# Side-chain replacements in a minibinder for a TlpA family reductase

The target, a bacterial TlpA family protein disulfide reductase: MDREKGATMIGKKAAILIFCLFGFGVGGWADRSQGMGVRPPVVGSPAPDFELRDLEGKVHRLSDYRGNVVLLNFWATWCEPCRKEMPAMQAAYERLKDRGFVVLAINELEDVEQVREHIQKYGHTFEVLLDPDNRVANQYGVVGLPVSVFVDQEGRIQAYIRGGLLTVDLIERHVQTMLAKQKMAPSHQNPS

The starting binder, 64 residues long: QSEDYEYYKAFRRYAEKVYKKKLKDYLESKGFSGEELKEELEKLFEELHEYLYEEDLKYYKENQ

Backbone model:
Amino acid sequence: MDREKGATMIGKKAAILIFCLFGFGVGGWADRSQGMGVRPPVVGSPAPDFELRDLEGKVHRLSDYRGNVVLLNFWATWCEPCRKEMPAMQAAYERLKDRGFVVLAINELEDVEQVREHIQKYGHTFEVLLDPDNRVANQYGVVGLPVSVFVDQEGRIQAYIRGGLLTVDLIERHVQTMLAKQKMAPSHQNPS
Amino acid sequence: QSEDYEYYKAFRRYAEKVYKKKLKDYLESKGFSGEELKEELEKLFEELHEYLYEEDLKYYKENQ
Repeated sequence: MDREKGATMIGKKAAILIFCLFGFGVGGWADRSQGMGVRPPVVGSPAPDFELRDLEGKVHRLSDYRGNVVLLNFWATWCEPCRKEMPAMQAAYERLKDRGFVVLAINELEDVEQVREHIQKYGHTFEVLLDPDNRVANQYGVVGLPVSVFVDQEGRIQAYIRGGLLTVDLIERHVQTMLAKQKMAPSHQNPS
Repeated sequence: QSEDYEYYKAFRRYAEKVYKKKLKDYLESKGFSGEELKEELEKLFEELHEYLYEEDLKYYKENQ
């Protein structure tokens, strides 16, 4: 009749290991809007800063991109849903880059040669950064790929999206919403 | 559909690349080695993967 009760129970050892290995607080029960395991950052909060190298070894910090709308995308070359959404990322980037939209595609656990070969094969022109020790993915609560994070001009997270769900329309709606908020504040956009 | 299956496969593969090493290091620190290490690692990894997938699915449902 109902055999799934025993088979679907999560082992206490695994739950304890998750808390011990990933540094979750013991008293973290109160935040039920997030999962009980690894937590994504809270929407509305400051995006964790980081420092990563691009394919040519140049250093990039997220804080270097203040004043821009930033799409962070966590990916790997073996990740099929990552690859399927990248054309939409590329198309949105081409349409919006002159309006202060930046894409930072953060590669997980792969070396520069493997990533360079992939990028050359598929012709992507947005920025690609390397996270070879998974440190930045851990800061962002990434437990699977892909993950996409929209960061506004002040460095605050406005959306956290997992799975291969990015389309041109979805990306443009988020970016244009954040650009419209910039028009409500006194700031200067200089196209040249 | 096939997009859900591809996401599940990518999710599992990420867990293998990220968490299996951490579990192995933990088990070695507790004195496991050889065949006992292999058997216990596979058991704990399957429990960890199931937990992570269920939490990810729950998060997805809560944030649609």

The binder has two helices. The first lies along the target's Trp78 to Pro81, Asn134 and Val142 to Leu145, while the second reaches target Arg162. Both also meet the target's N-terminal region. All structures and binding effects described here are computed, not measured. Each round is compared with the working design, the best one so far.

## Round 1: Lys17Tyr/Leu48Ile

The prediction flags Lys17Tyr/Leu48Ile as probably far looser than the working design. Binder Lys17 rests on target Trp78, and binder Leu48 on target Ile18. The replacements bring a rigid ring and a β-branched side chain, either of which might fit poorly, but the variant has no reliable pose to inspect.

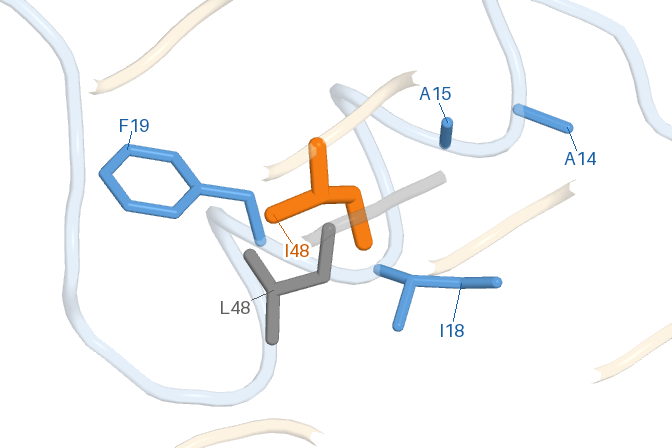
Leu48Ile near target Ile18 and Phe19, with the old side chain gray, the new one orange and target residues blue. Here and below, any dashes link polar atoms that lie close in one sampled model; the text follows the consensus of the predictions, so the two can differ.

## Round 2: Glu3Ile/Glu54Phe

With Glu3Ile/Glu54Phe, predicted affinity is retained. Binder Glu3 only grazes target Lys84, and binder Glu54 has no lasting partner. Neither hydrophobic replacement finds one, which may explain why they add nothing. The working design stays.

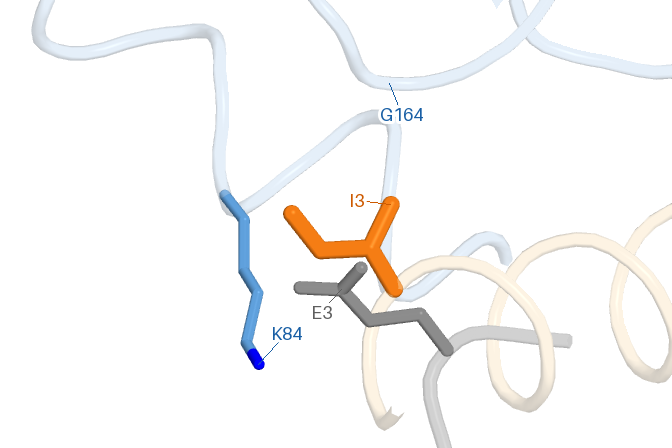
Glu3Ile beside target Lys84 and Gly164.

## Round 3: Glu6Gln/Arg13Gln

Glu6Gln/Arg13Gln is predicted to be affinity-reducing. Neutralizing binder Glu6 removes a like-charge encounter with target Glu80, but also a salt bridge to target Lys84. Binder Gln13 still leans on target Trp78, as arginine does. Elsewhere, binder Tyr14 loses its hydrogen bond to the target's Val142 backbone, so the losses may outweigh the relief.

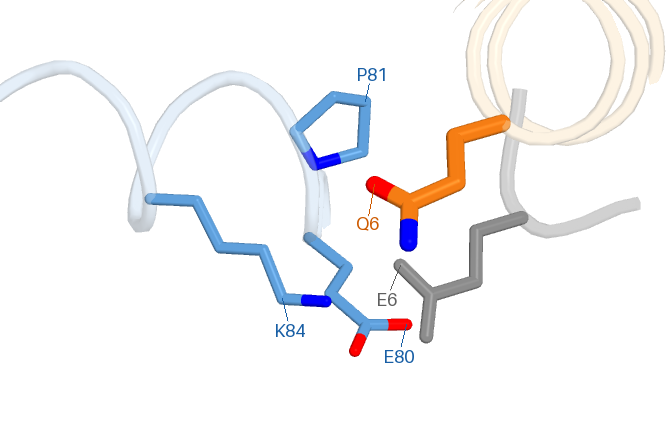
Glu6Gln with target Glu80, Pro81 and Lys84.

## Round 4: Glu6Asp/Tyr14Ile

The Glu6Asp/Tyr14Ile variant is expected to bind far less tightly, and cannot be placed with confidence. Binder Tyr14 lies against target Val142 to Leu145 and hydrogen-bonds to target Asn134 and the Val142 backbone. Isoleucine has neither the flat ring nor the hydroxyl, making it the likelier cause, though binder position 6 is shortened too.

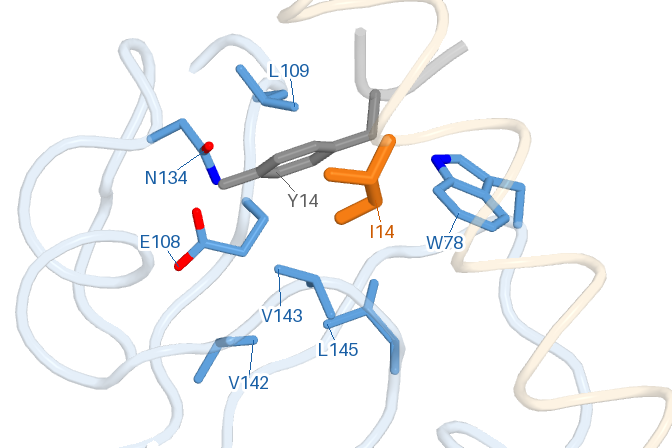
Tyr14Ile among target Trp78, Asn134, Val142 and Leu145.

## Round 5: Glu6Asp/Ala10Ser

Glu6Asp/Ala10Ser is predicted to bind more loosely than the working design. Binder Asp6 keeps the salt bridge to target Lys84, and binder Ser10 trades alanine's packing on target Pro81 for a hydrogen bond to the target's Leu145 backbone. The binder shifts, and its Tyr14 loses the bond to target Val142. Since Asp6 permits a pose here, suspicion for round 4 falls further on Tyr14Ile.

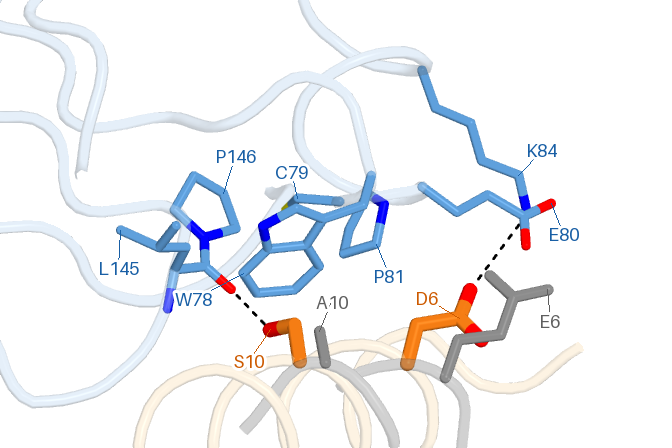
Glu6Asp/Ala10Ser with target Glu80, Pro81, Lys84 and Leu145.

## Round 6: Leu44Lys/Leu52Val

Computed affinity diminishes with Leu44Lys/Leu52Val. Binder position 44 has no steady partner before or after, while shortening binder Leu52 removes a faint touch on target Val38. The pose moves, but these contacts explain little. The leucines may help hold the binder's own helices together.

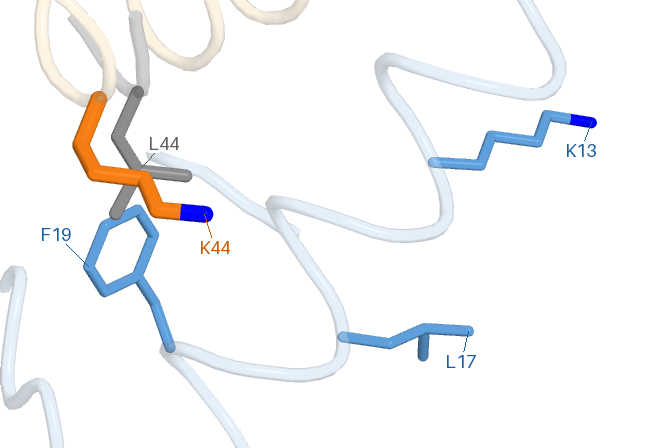
Leu44Lys near target Lys13, Leu17 and Phe19.

## Round 7: Glu3Pro/Leu23Glu

The prediction marks Glu3Pro/Leu23Glu as affinity-reducing. Binder Pro3 has no stable contact. Binder Leu23 only brushes target Leu21, whereas glutamate hydrogen-bonds along target Ser33 to Met36. In the shifted pose, however, binder Tyr14 gives up its bonds to target Asn134 and Val142. The new bonds apparently do not compensate.

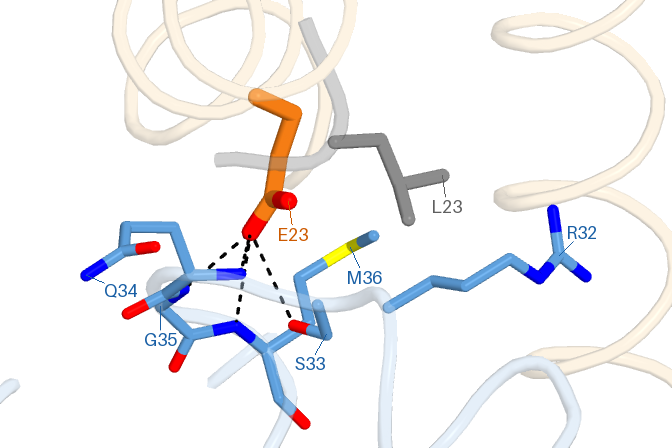
Leu23Glu with target Ser33 to Met36, the old binder laid onto the new pose.

## Round 8: Val18His/Tyr19Leu

The Val18His/Tyr19Leu binder is predicted to hold the target much less tightly. Binder Val18 sits against target Asn134, and binder Tyr19 against target Phe22. Histidine could crowd the first spot, and leucine removes a ring from the second, but no dependable pose emerges to test either idea.

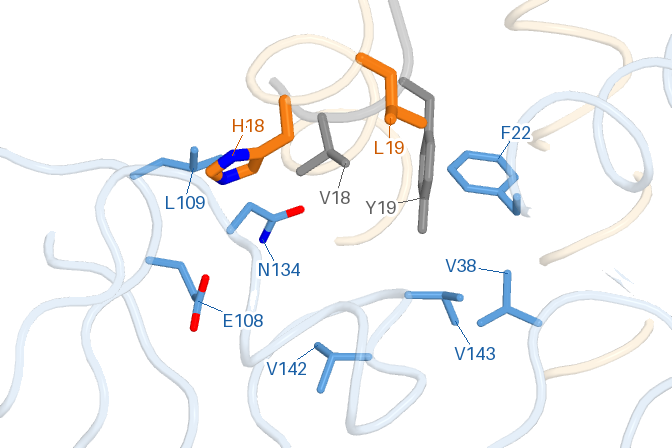
Val18His/Tyr19Leu laid onto the earlier pose, near target Phe22 and Asn134.

## Round 9: Tyr26His/Glu55Ala

Modelling flags Tyr26His/Glu55Ala as probably much looser, with its placement uncertain. Binder Tyr26 covers target Leu17 and Leu21, a greasy surface that may suit the smaller, more polar histidine poorly. Alanine also removes most of binder Glu55, which touches target Met36, so the cause is unresolved.

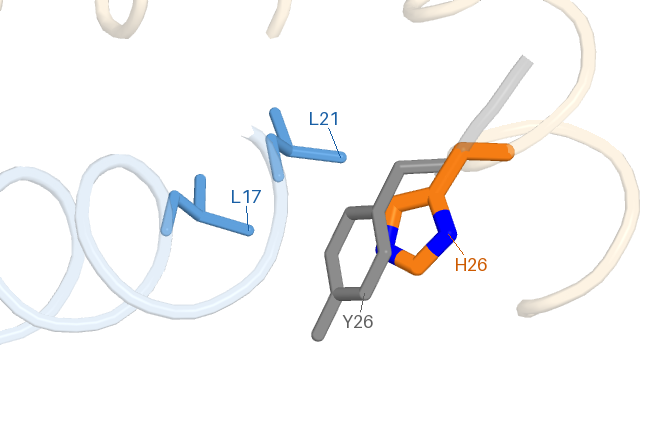
Tyr26His laid onto the earlier pose, beside target Leu17 and Leu21.

## Round 10: Leu23Gly/Tyr60Phe

For Leu23Gly/Tyr60Phe, modelled affinity is diminished. Binder Tyr60 contacts target Leu165, but phenylalanine finds no steady partner. Binder Gly23 only skims target Met36 and may loosen its own helix. As in round 7, the pose shifts and binder Tyr14 loses its hydrogen bonds to target Asn134 and Val142.

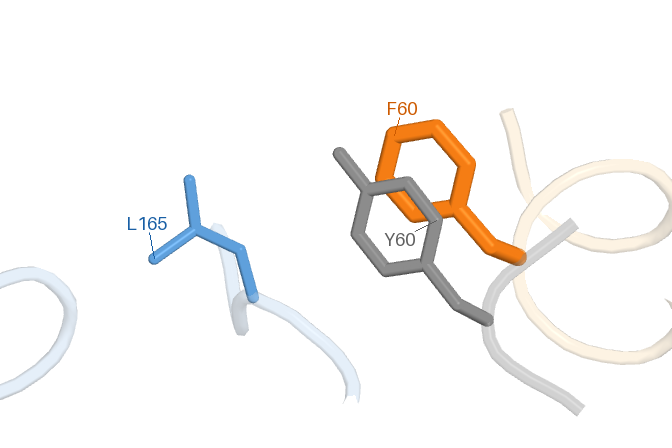
Tyr60Phe near target Leu165, the old binder laid onto the new pose.

## Round 11: Arg13Met/Leu52Val

Arg13Met/Leu52Val is computed to be strongly affinity-reducing, leaving no credible pose. Binder Arg13 lies on target Trp78, where its positive charge may favor the aromatic ring, and methionine lacks that charge. Leu52Val, near target Val38, also figures in round 6, so it may share responsibility.

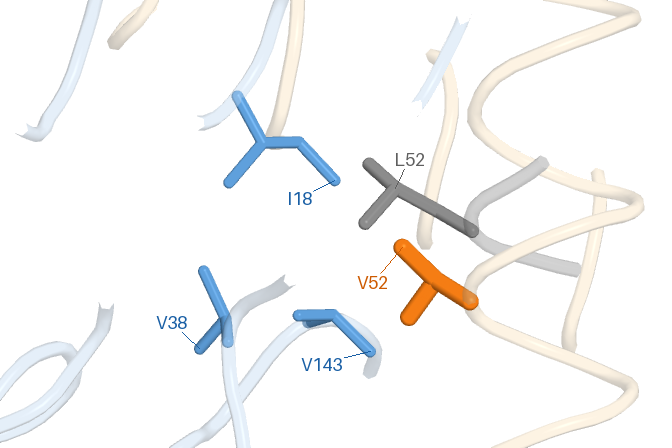
Leu52Val among target Ile18, Val38 and Val143.

## Round 12: Tyr14Val/Tyr26Leu

The Tyr14Val/Tyr26Leu variant is expected to bind far more weakly, and the prediction settles on no pose. Valine cannot reproduce binder Tyr14's hydrogen bonds or its reach across target Val142 to Leu145. This echoes round 4, although the binder also loses the ring facing target Leu17 and Leu21.

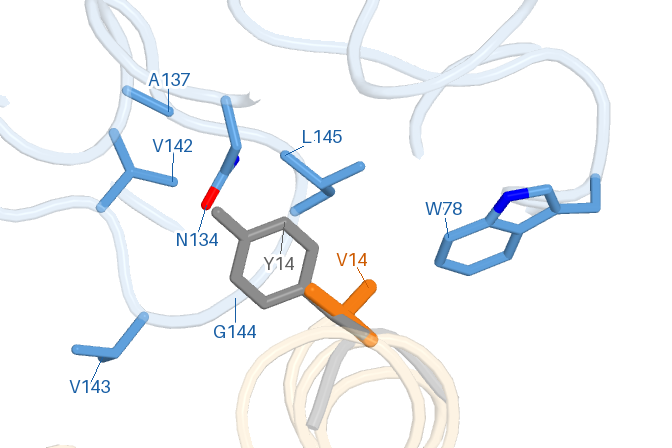
Tyr14Val laid onto the earlier pose, with target Asn134 and Val142 to Leu145.

## Round 13: Arg13Pro/Tyr59Phe

Arg13Pro/Tyr59Phe is predicted to be far looser than the working design, and its position is unresolved. Proline lacks a backbone NH and may kink the binder helix where Arg13 meets target Trp78. That seems more disruptive than removing the hydroxyl of binder Tyr59, which rests on target Arg162, but neither is tested alone.

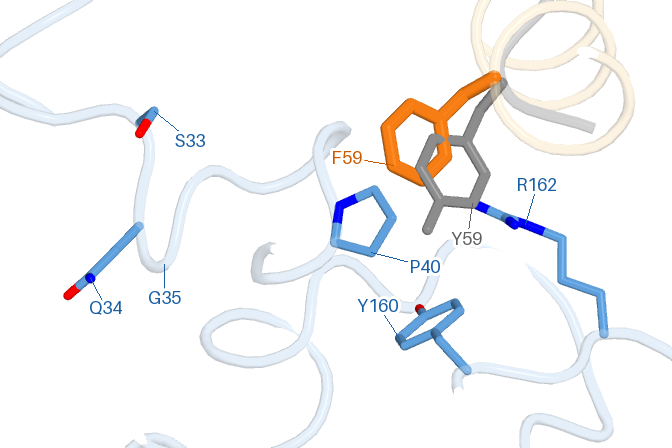
Tyr59Phe near target Pro40, Tyr160 and Arg162.

## Round 14: Lys17Met/Lys24Arg

Predicted affinity improves with Lys17Met/Lys24Arg. Binder Met17 keeps lysine's contact with target Trp78 and adds target Leu109. A flexible, uncharged chain plausibly suits this hydrophobic patch better than lysine or round 1's rigid tyrosine. Binder position 24 stays off the interface, and a pose shift eases the like-charge encounter between binder Glu6 and target Glu80. Both replacements enter the working design.

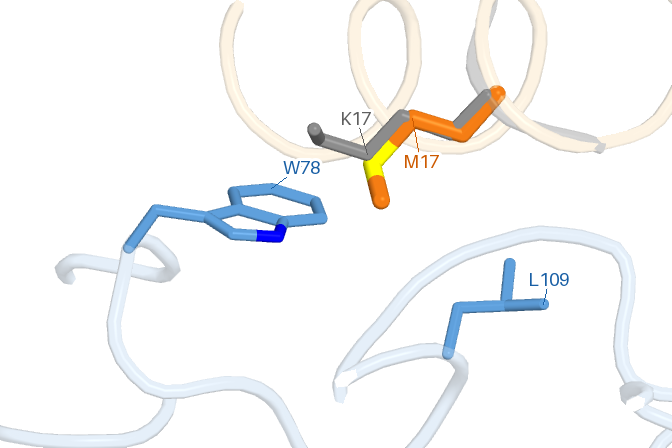
Lys17Met with target Trp78 and Leu109.

## Round 15: Phe32Tyr/Tyr60Arg

Phe32Tyr/Tyr60Arg is predicted to be strongly affinity-enhancing. Binder position 32 has no steady target contact either way. Binder position 60 leaves target Leu165 and lies against target Arg162; despite their like charges, arginines can stack. The pose shifts, shedding contacts with target Leu21 and Phe22, while binder Gln64 meets target Ile161 and Arg162 and hydrogen-bonds to the latter's backbone. This new grip may explain the gain, and both replacements are carried forward.

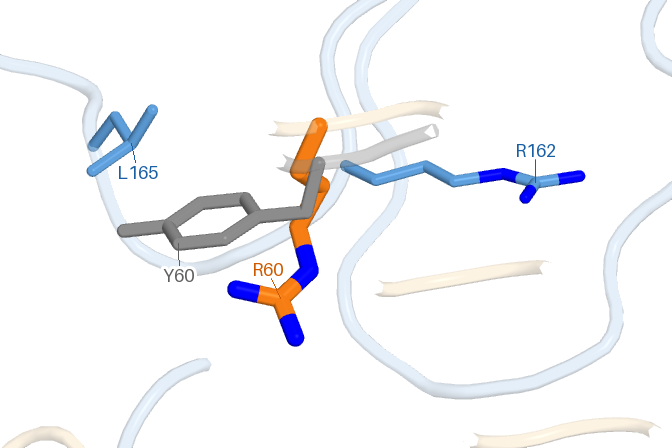
Tyr60Arg with target Arg162 and Leu165.

## Round 16: Tyr19Met/Tyr26Met

The Tyr19Met/Tyr26Met variant is modelled as binding much less tightly than the updated working design. Binder position 19 moves from light contact with target Gly37, Val142 and Val143 onto target Leu21 and Phe22, while binder position 26 loses target Phe24. Binder Tyr14's bonds to target Asn134 and Val142 break, suggesting that the two rings help keep the helix aligned.

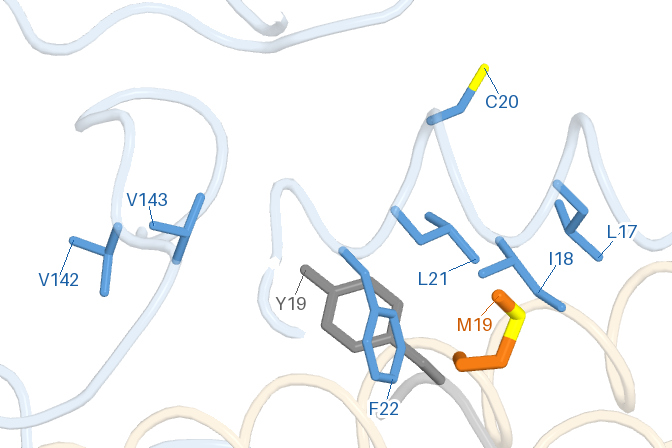
Tyr19Met with target Leu21, Phe22, Val142 and Val143.

## Round 17: Arg13Leu/Asp56Tyr

The prediction flags Arg13Leu/Asp56Tyr as probably far looser. Binder Leu13 still touches target Trp78. Binder Tyr56 contacts target Gly144 and Arg162 and hydrogen-bonds to the Gly163 backbone, but forfeits aspartate's salt bridge to Arg162. Binder Tyr14 also loses its bond to target Val142. Added bulk seems a poor substitute for the charge pair, though Arg13Leu may contribute.

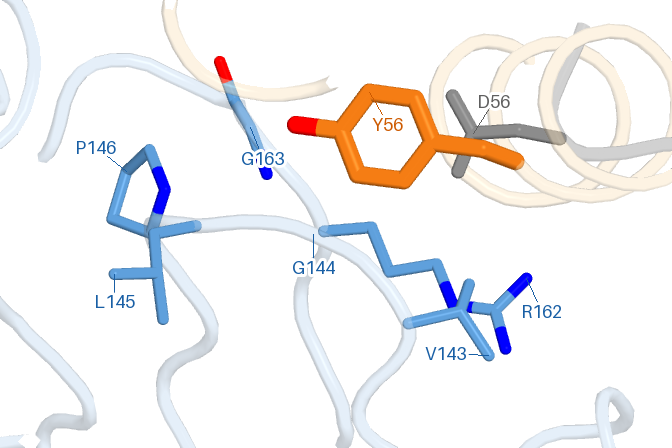
Asp56Tyr with target Gly144, Arg162 and Gly163.

## Round 18: Ala10Gly/Tyr59Met

Computed affinity falls sharply with Ala10Gly/Tyr59Met. Glycine removes the binder methyl group that meets target Pro81. Binder Tyr59 spans target Pro40, Tyr160 and Arg162 and hydrogen-bonds to the Tyr160 backbone, whereas methionine keeps only Arg162. Binder Gln64 also lets go of target Ile161 and Arg162, so both helices appear to lose support.

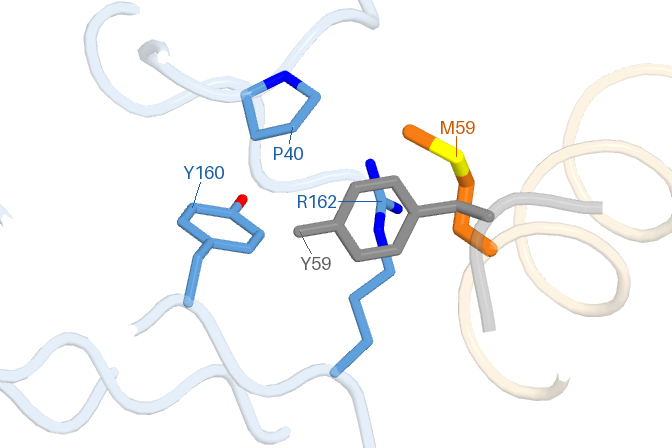
Tyr59Met with target Pro40, Tyr160 and Arg162.

## The resulting design

The best design, from round 15, carries Lys17Met/Lys24Arg/Phe32Tyr/Tyr60Arg. It is predicted to bind far more tightly than the start, through a confidently modelled interface.

Its sequence: QSEDYEYYKAFRRYAEMVYKKKLRDYLESKGYSGEELKEELEKLFEELHEYLYEEDLKYRKENQ

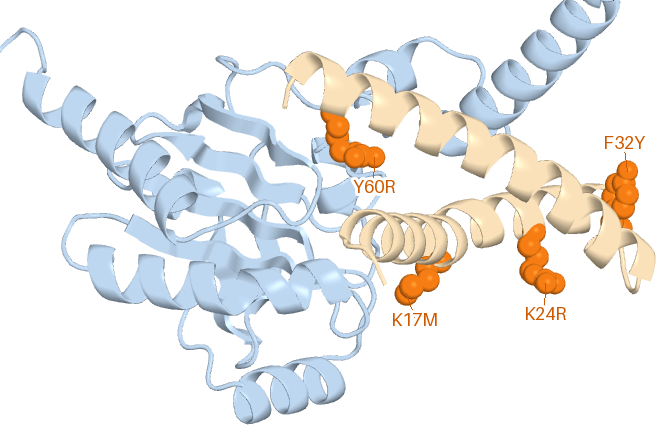
The final complex, with the target pale blue, the binder pale orange and the side chains that differ from the start as orange spheres.

## What this target wants

Because replacements come in pairs, preferences at single positions are inferences. On the binder's first helix, the predictions favor Tyr14, with its ring on target Val142 to Leu145 and hydrogen bonds to Asn134 and Val142. Every variant seen to lose that Val142 bond fares worse. Around it, they favor a small Ala10 at target Pro81, Arg13 at Trp78 and a flexible, hydrophobic Met17 spanning Trp78 and Leu109. Binder Phe11 adds packing on target Val143 and Gly144, and binder tyrosines 19 and 26 seem worth keeping.

At the binder's C-terminal end, the predictions favor surrounding target Arg162: acidic Asp56 for the salt bridge, Tyr59 for packing and a bond to target Tyr160, Arg60 alongside, and Gln64 bonding to the Arg162 backbone.

They disfavor aliphatic substitutes for these tyrosines, proline or glycine midway along the first helix, and new contacts gained at the expense of binder Tyr14's hydrogen bonds. Hydrophobic side chains that never reach the target bring no predicted benefit.